Interviewer: What is the starting design, and how does it sit? The target is a DUF1048 domain-containing protein from Paenibacillus: MSINDIIVGKKKWRAHVSRVKALPQDYQIVYKEIQKYLFKVGTVELTDWTGLLSGIIDLFEEGAVLGKGVFEVTGSDVAAFCDDLIKDSNT

The binder is a nanobody, numbered sequentially rather than by an antibody scheme: QVQLVESGGGLVQPGGSLRLSCAASGIILSNSYPGWYRQAPGKQRELVARSRSRGITLYADSVKGRFTISRDNDKSTVYLQMNSLKPEDTAVYYCNIRVYFEGSLDYEESWGQGTQVTVSS

Structure prediction before any mutation:
């Protein structure tokens, strides 16, 4: 049973992946790096990251609609962006 | 259950300022992602500002440097400070709040009824 099957269900995960694939390519690249980073630093249950991922895709979609480059949304230090989101989520 | 009530709109001269407020009930604001949209007559509703967390905000280019989104979690209130207002800022402004749930890729989204901002000479 995959992590995706446990956390979010197959249908919801496929819909999430489709939203990512619809983003401009610079956003897709950074999103994949964010996903890898969150899995690396996740010492808590993986379900703690699904809300972060949903919020990140929403923010990226809003940034793309506004014509912003991905680093205008995250800043140049993407790991710091993720760390701030993790800190706010835990507190 | 979530209710959003905007206030602070009105008529103002070009170059003036307004502060919009959005009183939120039925929600813990610190776990939410407030935003402001606007809709001018004959136009599509557009995102003006989105707050994700401290230090992460997104502004439309047309308002960047003039508008500031903020929040007071203790008062469950979201603000939009609008400075250097222009006739092009005339619109109905809507508060929007998104709440994301642990263990889910879904969210809840709530909208206010809107507050009119009119900028005219």
């Amino acid at each position: 049973m995959s992590i995706n099957d446990i956390i979010v269900g197959k249908k919801k995960w496929r819909a999430h992946v489709s939203r990512v694939k619809a983003l401009p390519q610079d956003y897709q690249i950074v999103y994949k790096e964010i996903q890898k980073y969150l899995f690396k630093v996740g010492t808590v249950e993986l379900t703690d990251w699904t809300g972060l991922l949903s919020g990140i895709i929403d923010l990226f979609e809003e940034g793309a609609v506004l014509g912003k480059g991905v680093f205008e949304v995250t800043g140049s230090d993407v790991a710091a962006f993720c760390d701030d989101l993790i800190k706010d989520s835990n507190t | 259950q979530v209710q959003l009530v905007e206030s602070g709109g009105g008529l103002v001269q070009p170059g003036g300022s307004l502060r919009l407020s959005c009183a939120a009930s039925g929600i813990i604001l610190s776990n939410s992602y407030p935003g402001w949209y606007r809709q001018a007559p004959g136009k599509q509703r557009e995102l003006v500002a989105r707050s994700r967390s401290r230090g992460i905000t997104l502004y439309a280019d047309s308002v960047k440097g003039r508008f500031t989104i903020s929040r007071d979690n203790d008062k469950s209130t979201v603000y939009l400070q609008m400075n250097s207002l222009k006739p092009e800022d005339t619109a109905v402004y809507y508060c929007n709040i998104r709440v994301y749930f642990e263990g889910s890729l879904d969210y809840e989204e709530s909208w206010g009824q809107g507050t009119q901002v009119t900028v005219s000479s």

Designer: All structures and binding effects here come from computation, not laboratory measurement. The binder lies across a largely helical surface. Its CDR2 covers the target's Leu59, Val73, Phe81 and Leu85, while CDR3 reaches toward the target's Trp13 and His16. Binder arginines pair with the target's Asp58, Glu62 and Asp88.

Interviewer: How do you rate the first round's substitution, Arg98Lys in CDR3?

Designer: Positive for predicted affinity, so it becomes the running best. Lysine keeps arginine's salt bridges to the target's Asp58 and Glu62, and the contacts don't explain its advantage.

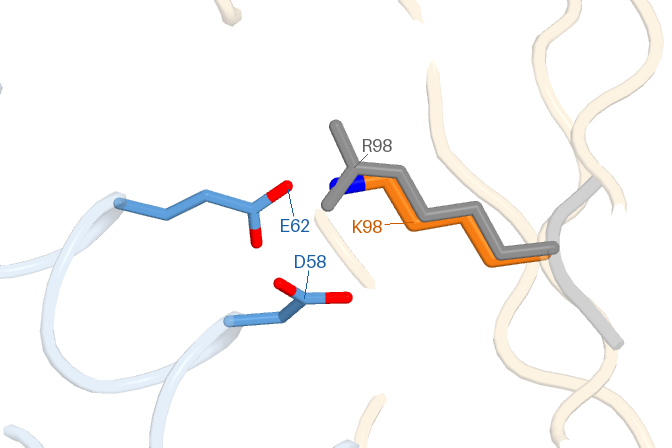
Arg98Lys beside the target's Asp58 and Glu62, with the old side chain gray, the new orange and target residues blue. The close-ups each come from a single predicted structure, whose polar contacts are dashed; the text follows the consensus of the predictions, so the two can differ.

Interviewer: Is Tyr59Ile, in CDR2, a gain-of-affinity substitution?

Designer: No, predicted affinity is essentially unchanged, and the running best stands. Either residue hydrogen-bonds to the target's Lys68 through its backbone, which probably makes the side chain secondary.

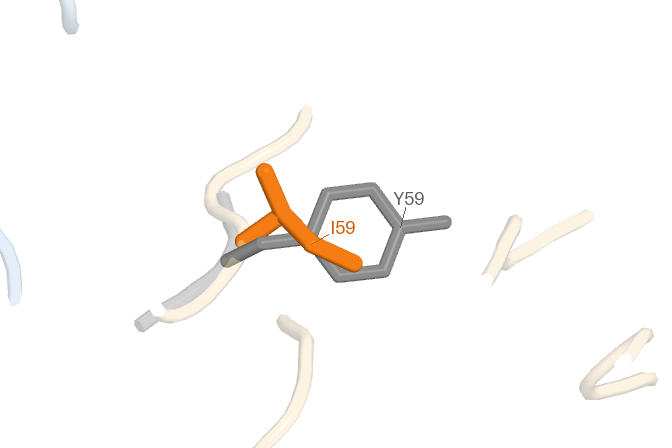
Tyr59Ile, with no target residue close enough to draw.

Interviewer: Does Leu58Ser, next door, strengthen binding?

Designer: No, predicted binding gets far weaker. Leucine packs against the target's Glu62 and Val73; with serine, the model finds no reliable placement for the binder. A small polar group presumably cannot replace that nonpolar bulk.

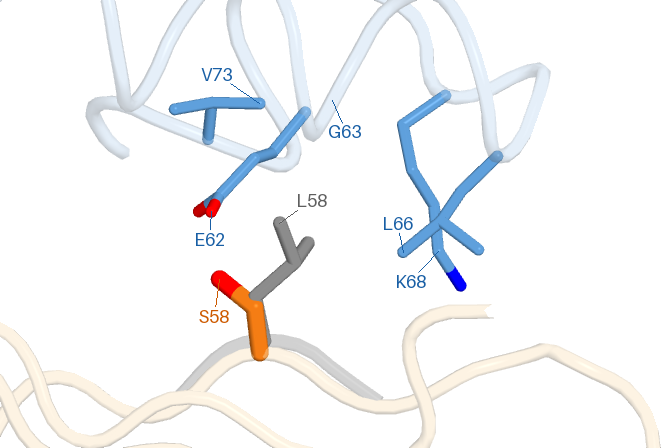
Leu58Ser laid onto the earlier pose, near the target's Glu62 and Val73.

Interviewer: Does Ser104Glu, in CDR3, leave affinity intact?

Designer: Yes, predicted affinity holds level, so the running best stays. The backbone hydrogen bond to the target's Thr50 survives. Glutamate gains a salt bridge to the target's Lys12 as the binder's Asp106 loses its own, apparently an even trade.

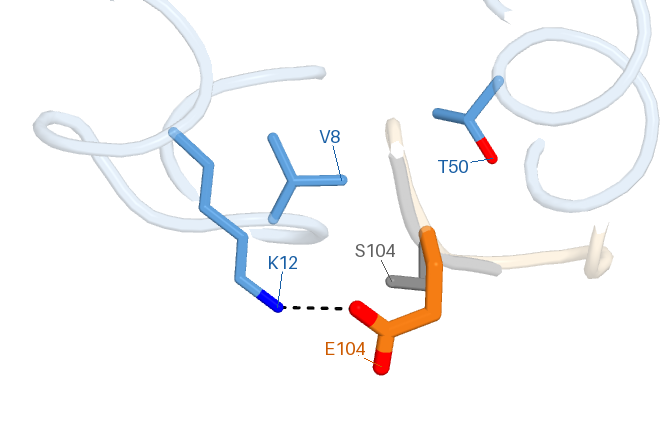
Ser104Glu near the target's Lys12 and Thr50.

Interviewer: Tighter or looser after Asp106Gly?

Designer: Neither, by prediction. The salt bridge to the target's Lys12 goes, and glycine only grazes the target's Ser54. That charge pair seems dispensable.

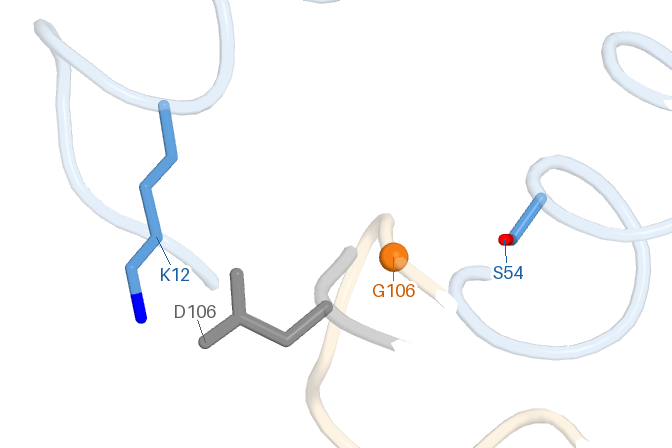
Asp106Gly near the target's Lys12 and Ser54.

Interviewer: Is Glu102Pro, in the same loop, positive, negative or null?

Designer: Most likely null in the model. Glutamate only brushes the target's Asp48 and Thr50. Proline rests against that aspartate, but the added packing earns it no place in the running best.

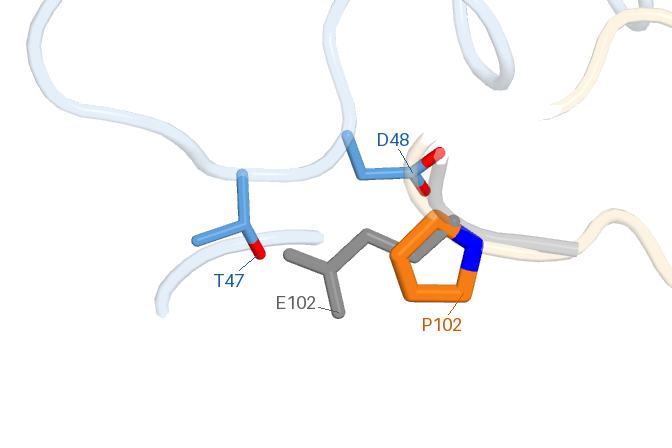
Glu102Pro near the target's Thr47 and Asp48.

Interviewer: Does Leu58Gln bring an affinity gain?

Designer: No, it sharply reduces predicted affinity, leaving no trustworthy binding arrangement. Glutamine is nearer leucine's size than serine is, so bulk alone seems insufficient beside the target's Val73.

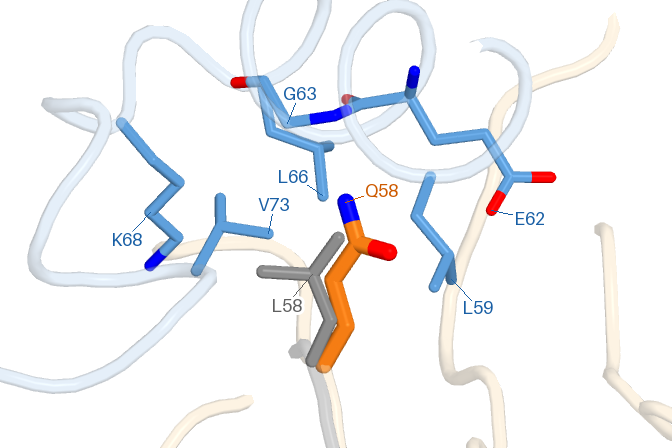
Leu58Gln laid onto the earlier pose, near the target's Leu59, Glu62 and Val73.

Interviewer: Does Leu58Arg strengthen binding?

Designer: No, binding is expected to be much weaker, and again the placement is uncertain. Arginine could in principle pair with the target's Glu62, but all these polar replacements fail, suggesting that leucine's nonpolar packing is what counts.

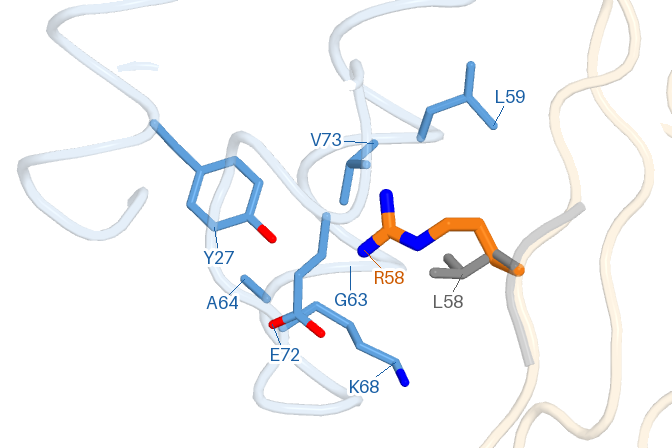
Leu58Arg laid onto the earlier pose, near the target's Leu59, Glu72 and Val73.

Interviewer: Does affinity survive Leu105Ala in CDR3?

Designer: Yes, it stays about level in the model, and the running best is unchanged. Leucine lies against the target's Trp13, His16 and Thr50. Alanine gives up the aromatic partners but keeps Thr50, touches the target's Lys12 and makes a backbone hydrogen bond to its Ser54. These and shifts elsewhere may compensate.

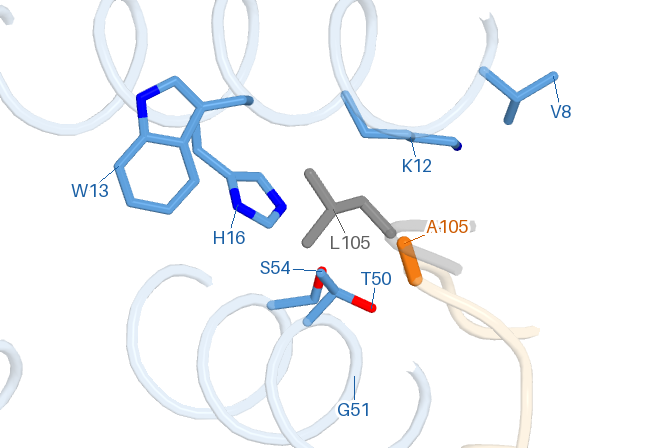
Leu105Ala near the target's Lys12, Trp13, His16 and Thr50.

Interviewer: Tighter or looser with Tyr107Lys, also in CDR3?

Designer: Much tighter, the model predicts, making this the new running best. Tyrosine scarcely reaches the target's Asp58, whereas lysine packs against it and forms a salt bridge. That pairing probably outweighs having the target's like-charged Arg19 nearby. The binder's Ser104 also gains a backbone hydrogen bond with the target's Gly51.

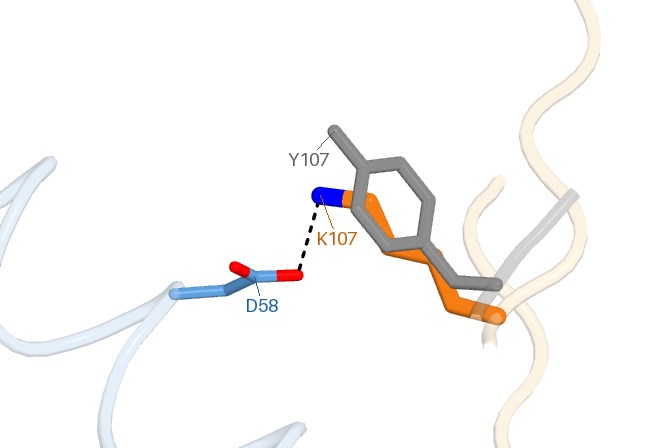
Tyr107Lys beside the target's Asp58.

Interviewer: How do you rate Lys98Arg, restoring the original residue?

Designer: Positive for predicted affinity, and it is carried forward. Arginine keeps the salt bridges to the target's Asp58 and Glu62 and adds packing on Asp58. Among other shifts, the binder's Arg52 gains a salt bridge to the target's Asp88. The opposite swap helped earlier, so the preference may depend on the binder now having Lys107.

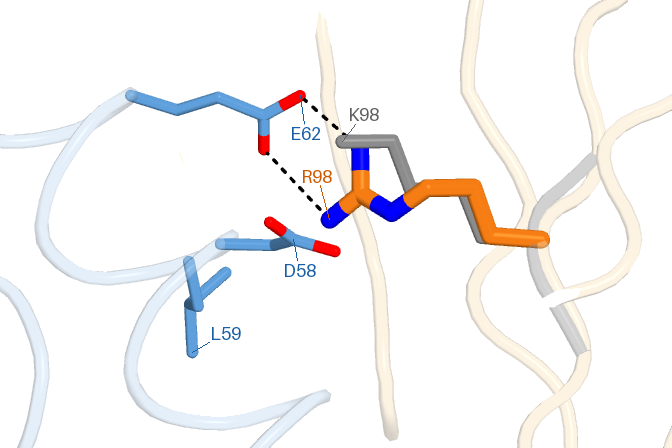
Lys98Arg near the target's Asp58, Leu59 and Glu62.

Interviewer: Is Gly55Asn, in CDR2, a gain-of-affinity substitution?

Designer: No, it lowers predicted affinity. Glycine has no consistent target contact, and asparagine only skims the target's Asp84. The binder's Glu102 ends up near the like-charged target Asp48, and the loop may prefer glycine's flexibility, but neither explanation is certain.

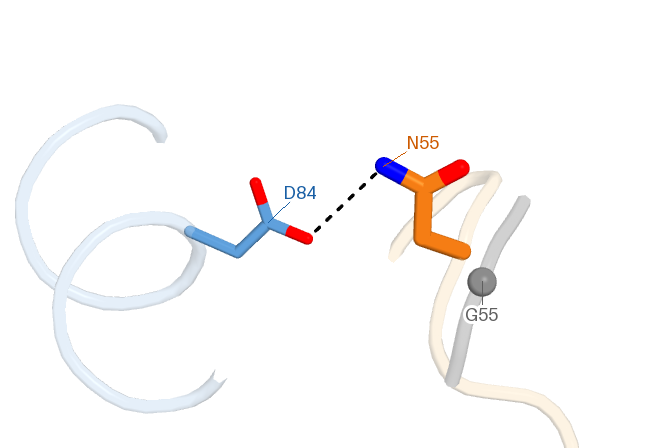
Gly55Asn near the target's Asp84.

Interviewer: Does Arg52Leu, in that loop, strengthen binding?

Designer: No, modelled binding is far weaker. Arginine packs on the target's Leu85 and pairs with its Asp88. Leucine instead contacts the target's Leu59 and Val73, and the binder's Arg98 loses hold of the target's Asp58. A new salt bridge from binder Arg54 to target Asp84 seemingly cannot cover those losses.

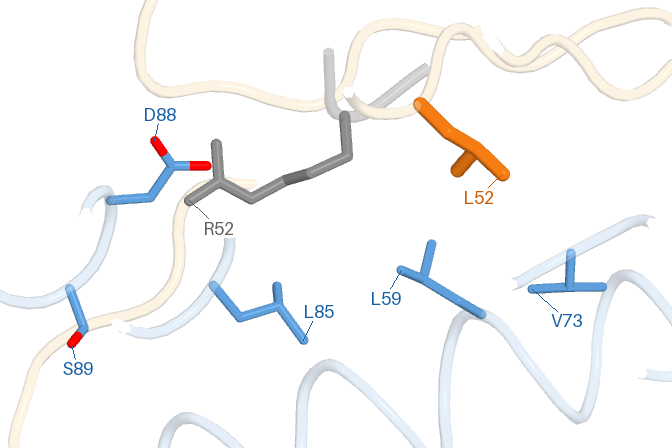
Arg52Leu near the target's Leu59, Val73, Leu85 and Asp88.

Interviewer: Does Ser30Arg, in CDR1, leave affinity intact?

Designer: Yes, predicted affinity hardly moves, and the running best stays. Serine grazes the target's Asp88 and Thr91; arginine only brushes that aspartate, without forming a salt bridge.

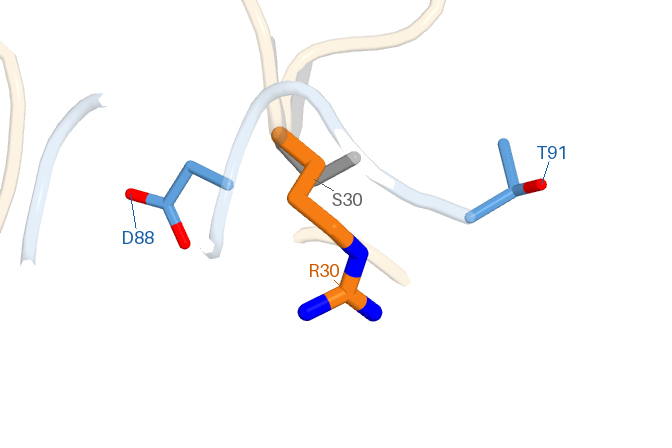
Ser30Arg near the target's Asp88 and Thr91.

Interviewer: Tighter or looser with the opposite charge, Ser30Asp?

Designer: Neither, really, in the prediction. Aspartate loses even serine's faint contacts. With neither charge mattering, this position looks peripheral.

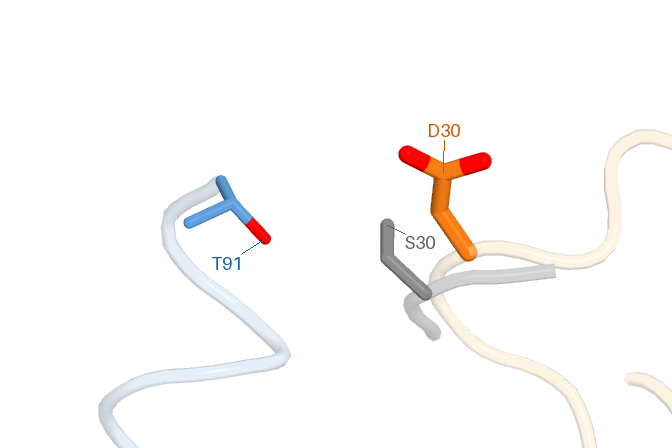
Ser30Asp near the target's Thr91.

Interviewer: Positive, negative or null for Arg98Leu?

Designer: Strongly negative for predicted affinity. Leucine cannot form arginine's salt bridges and hardly meets the target's Asp58 and Glu62. The binder's Tyr37 also loses its hydrogen bond to that glutamate. Since lysine and arginine each serve here, positive charge appears to be the requirement.

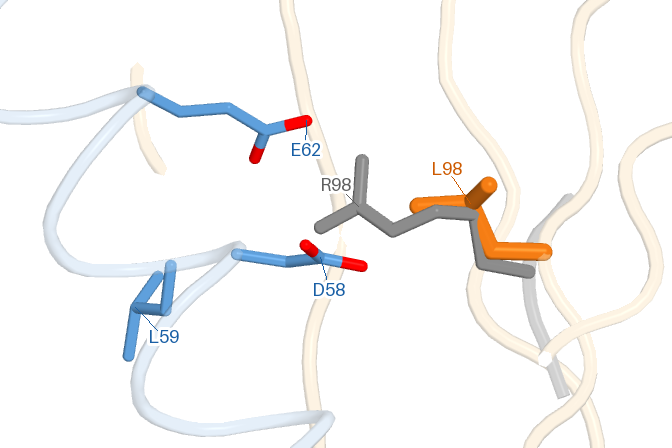
Arg98Leu near the target's Asp58, Leu59 and Glu62.

Interviewer: Does Ser32Ala, in CDR1, gain any affinity?

Designer: No, computed affinity is about the same, so the running best stands. Neither residue has a lasting contact with the target.

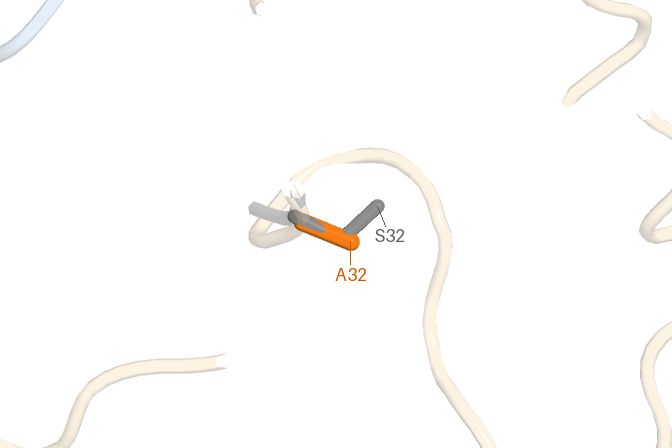
Ser32Ala, with no target residue close enough to draw.

Interviewer: Does Tyr100Thr, in CDR3, strengthen binding?

Designer: No, predicted binding weakens greatly. Tyrosine spreads over the target's Gly51, Ser54, Gly55 and Asp58 and hydrogen-bonds to that aspartate. Glycines leave a helix surface open, which likely suits a flat ring. Threonine reaches only the target's Gly51 and Ser54, and the binder's Arg52 and Arg98 lose their salt bridges to the target's Asp88 and Asp58, respectively.

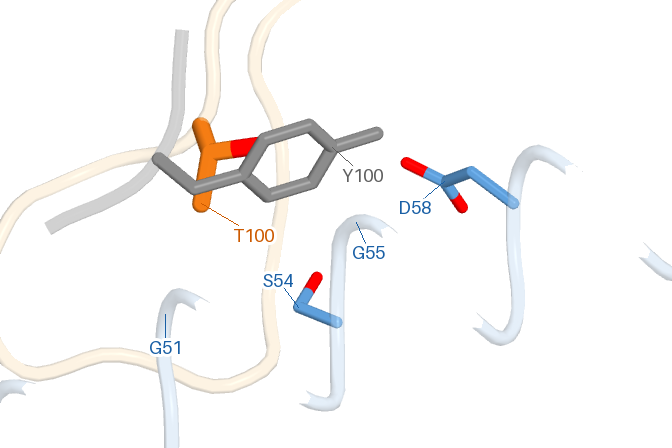
Tyr100Thr beside the target's Gly51, Ser54, Gly55 and Asp58.

Interviewer: Does Arg52Tyr leave affinity intact?

Designer: No, predicted affinity drops, though less than with leucine. Tyrosine packs on the target's Leu59, giving up its Leu85 and Asp88, and the salt bridge from binder Arg98 to target Asp58 again disappears. Both uncharged replacements suggest that arginine helps hold the wider network together.

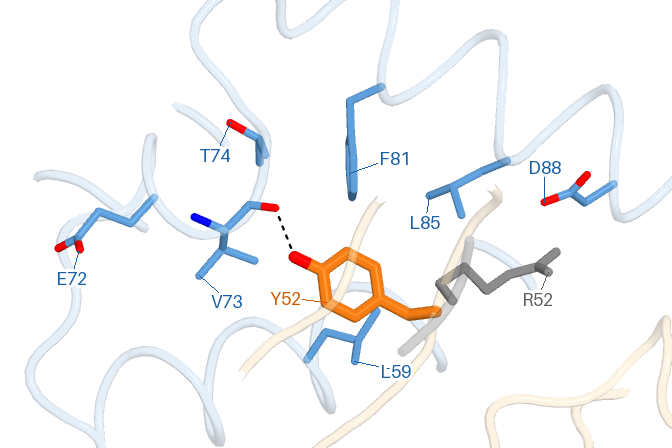
Arg52Tyr near the target's Leu59, Phe81, Leu85 and Asp88.

Interviewer: Which design comes out best overall?

Designer: The running best after Lys98Arg. With position 98 restored, it differs from the start only by Tyr107Lys. Its interface is confidently modelled and its predicted binding is far better. Its sequence is: QVQLVESGGGLVQPGGSLRLSCAASGIILSNSYPGWYRQAPGKQRELVARSRSRGITLYADSVKGRFTISRDNDKSTVYLQMNSLKPEDTAVYYCNIRVYFEGSLDKEESWGQGTQVTVSS

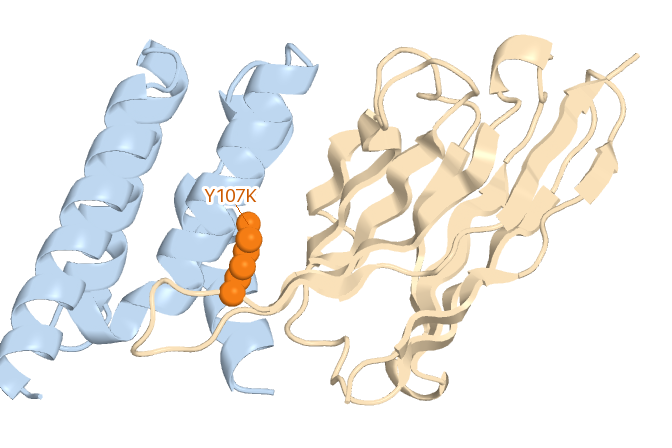
The final complex, target pale blue and binder pale orange, with the Tyr107Lys side chain as orange spheres.

Interviewer: So what does this target want from a binder?

Designer: The predictions favor positive side chains facing its acidic residues: binder Arg98 against the target's Asp58 and Glu62, Lys107 against its Asp58, and Arg52 against its Asp88. They also favor nonpolar Leu58 against the target's Val73, and Tyr100's ring and hydroxyl along the helix from the target's Gly51 to Asp58.

They disfavor polar residues at binder position 58, removing the charge at 52 or 98, shrinking Tyr100 to threonine, and replacing the binder's Gly55 with asparagine. Binder positions 30, 32, 59, 102 and 104 to 106 tolerate the substitutions tried, without predicted gain.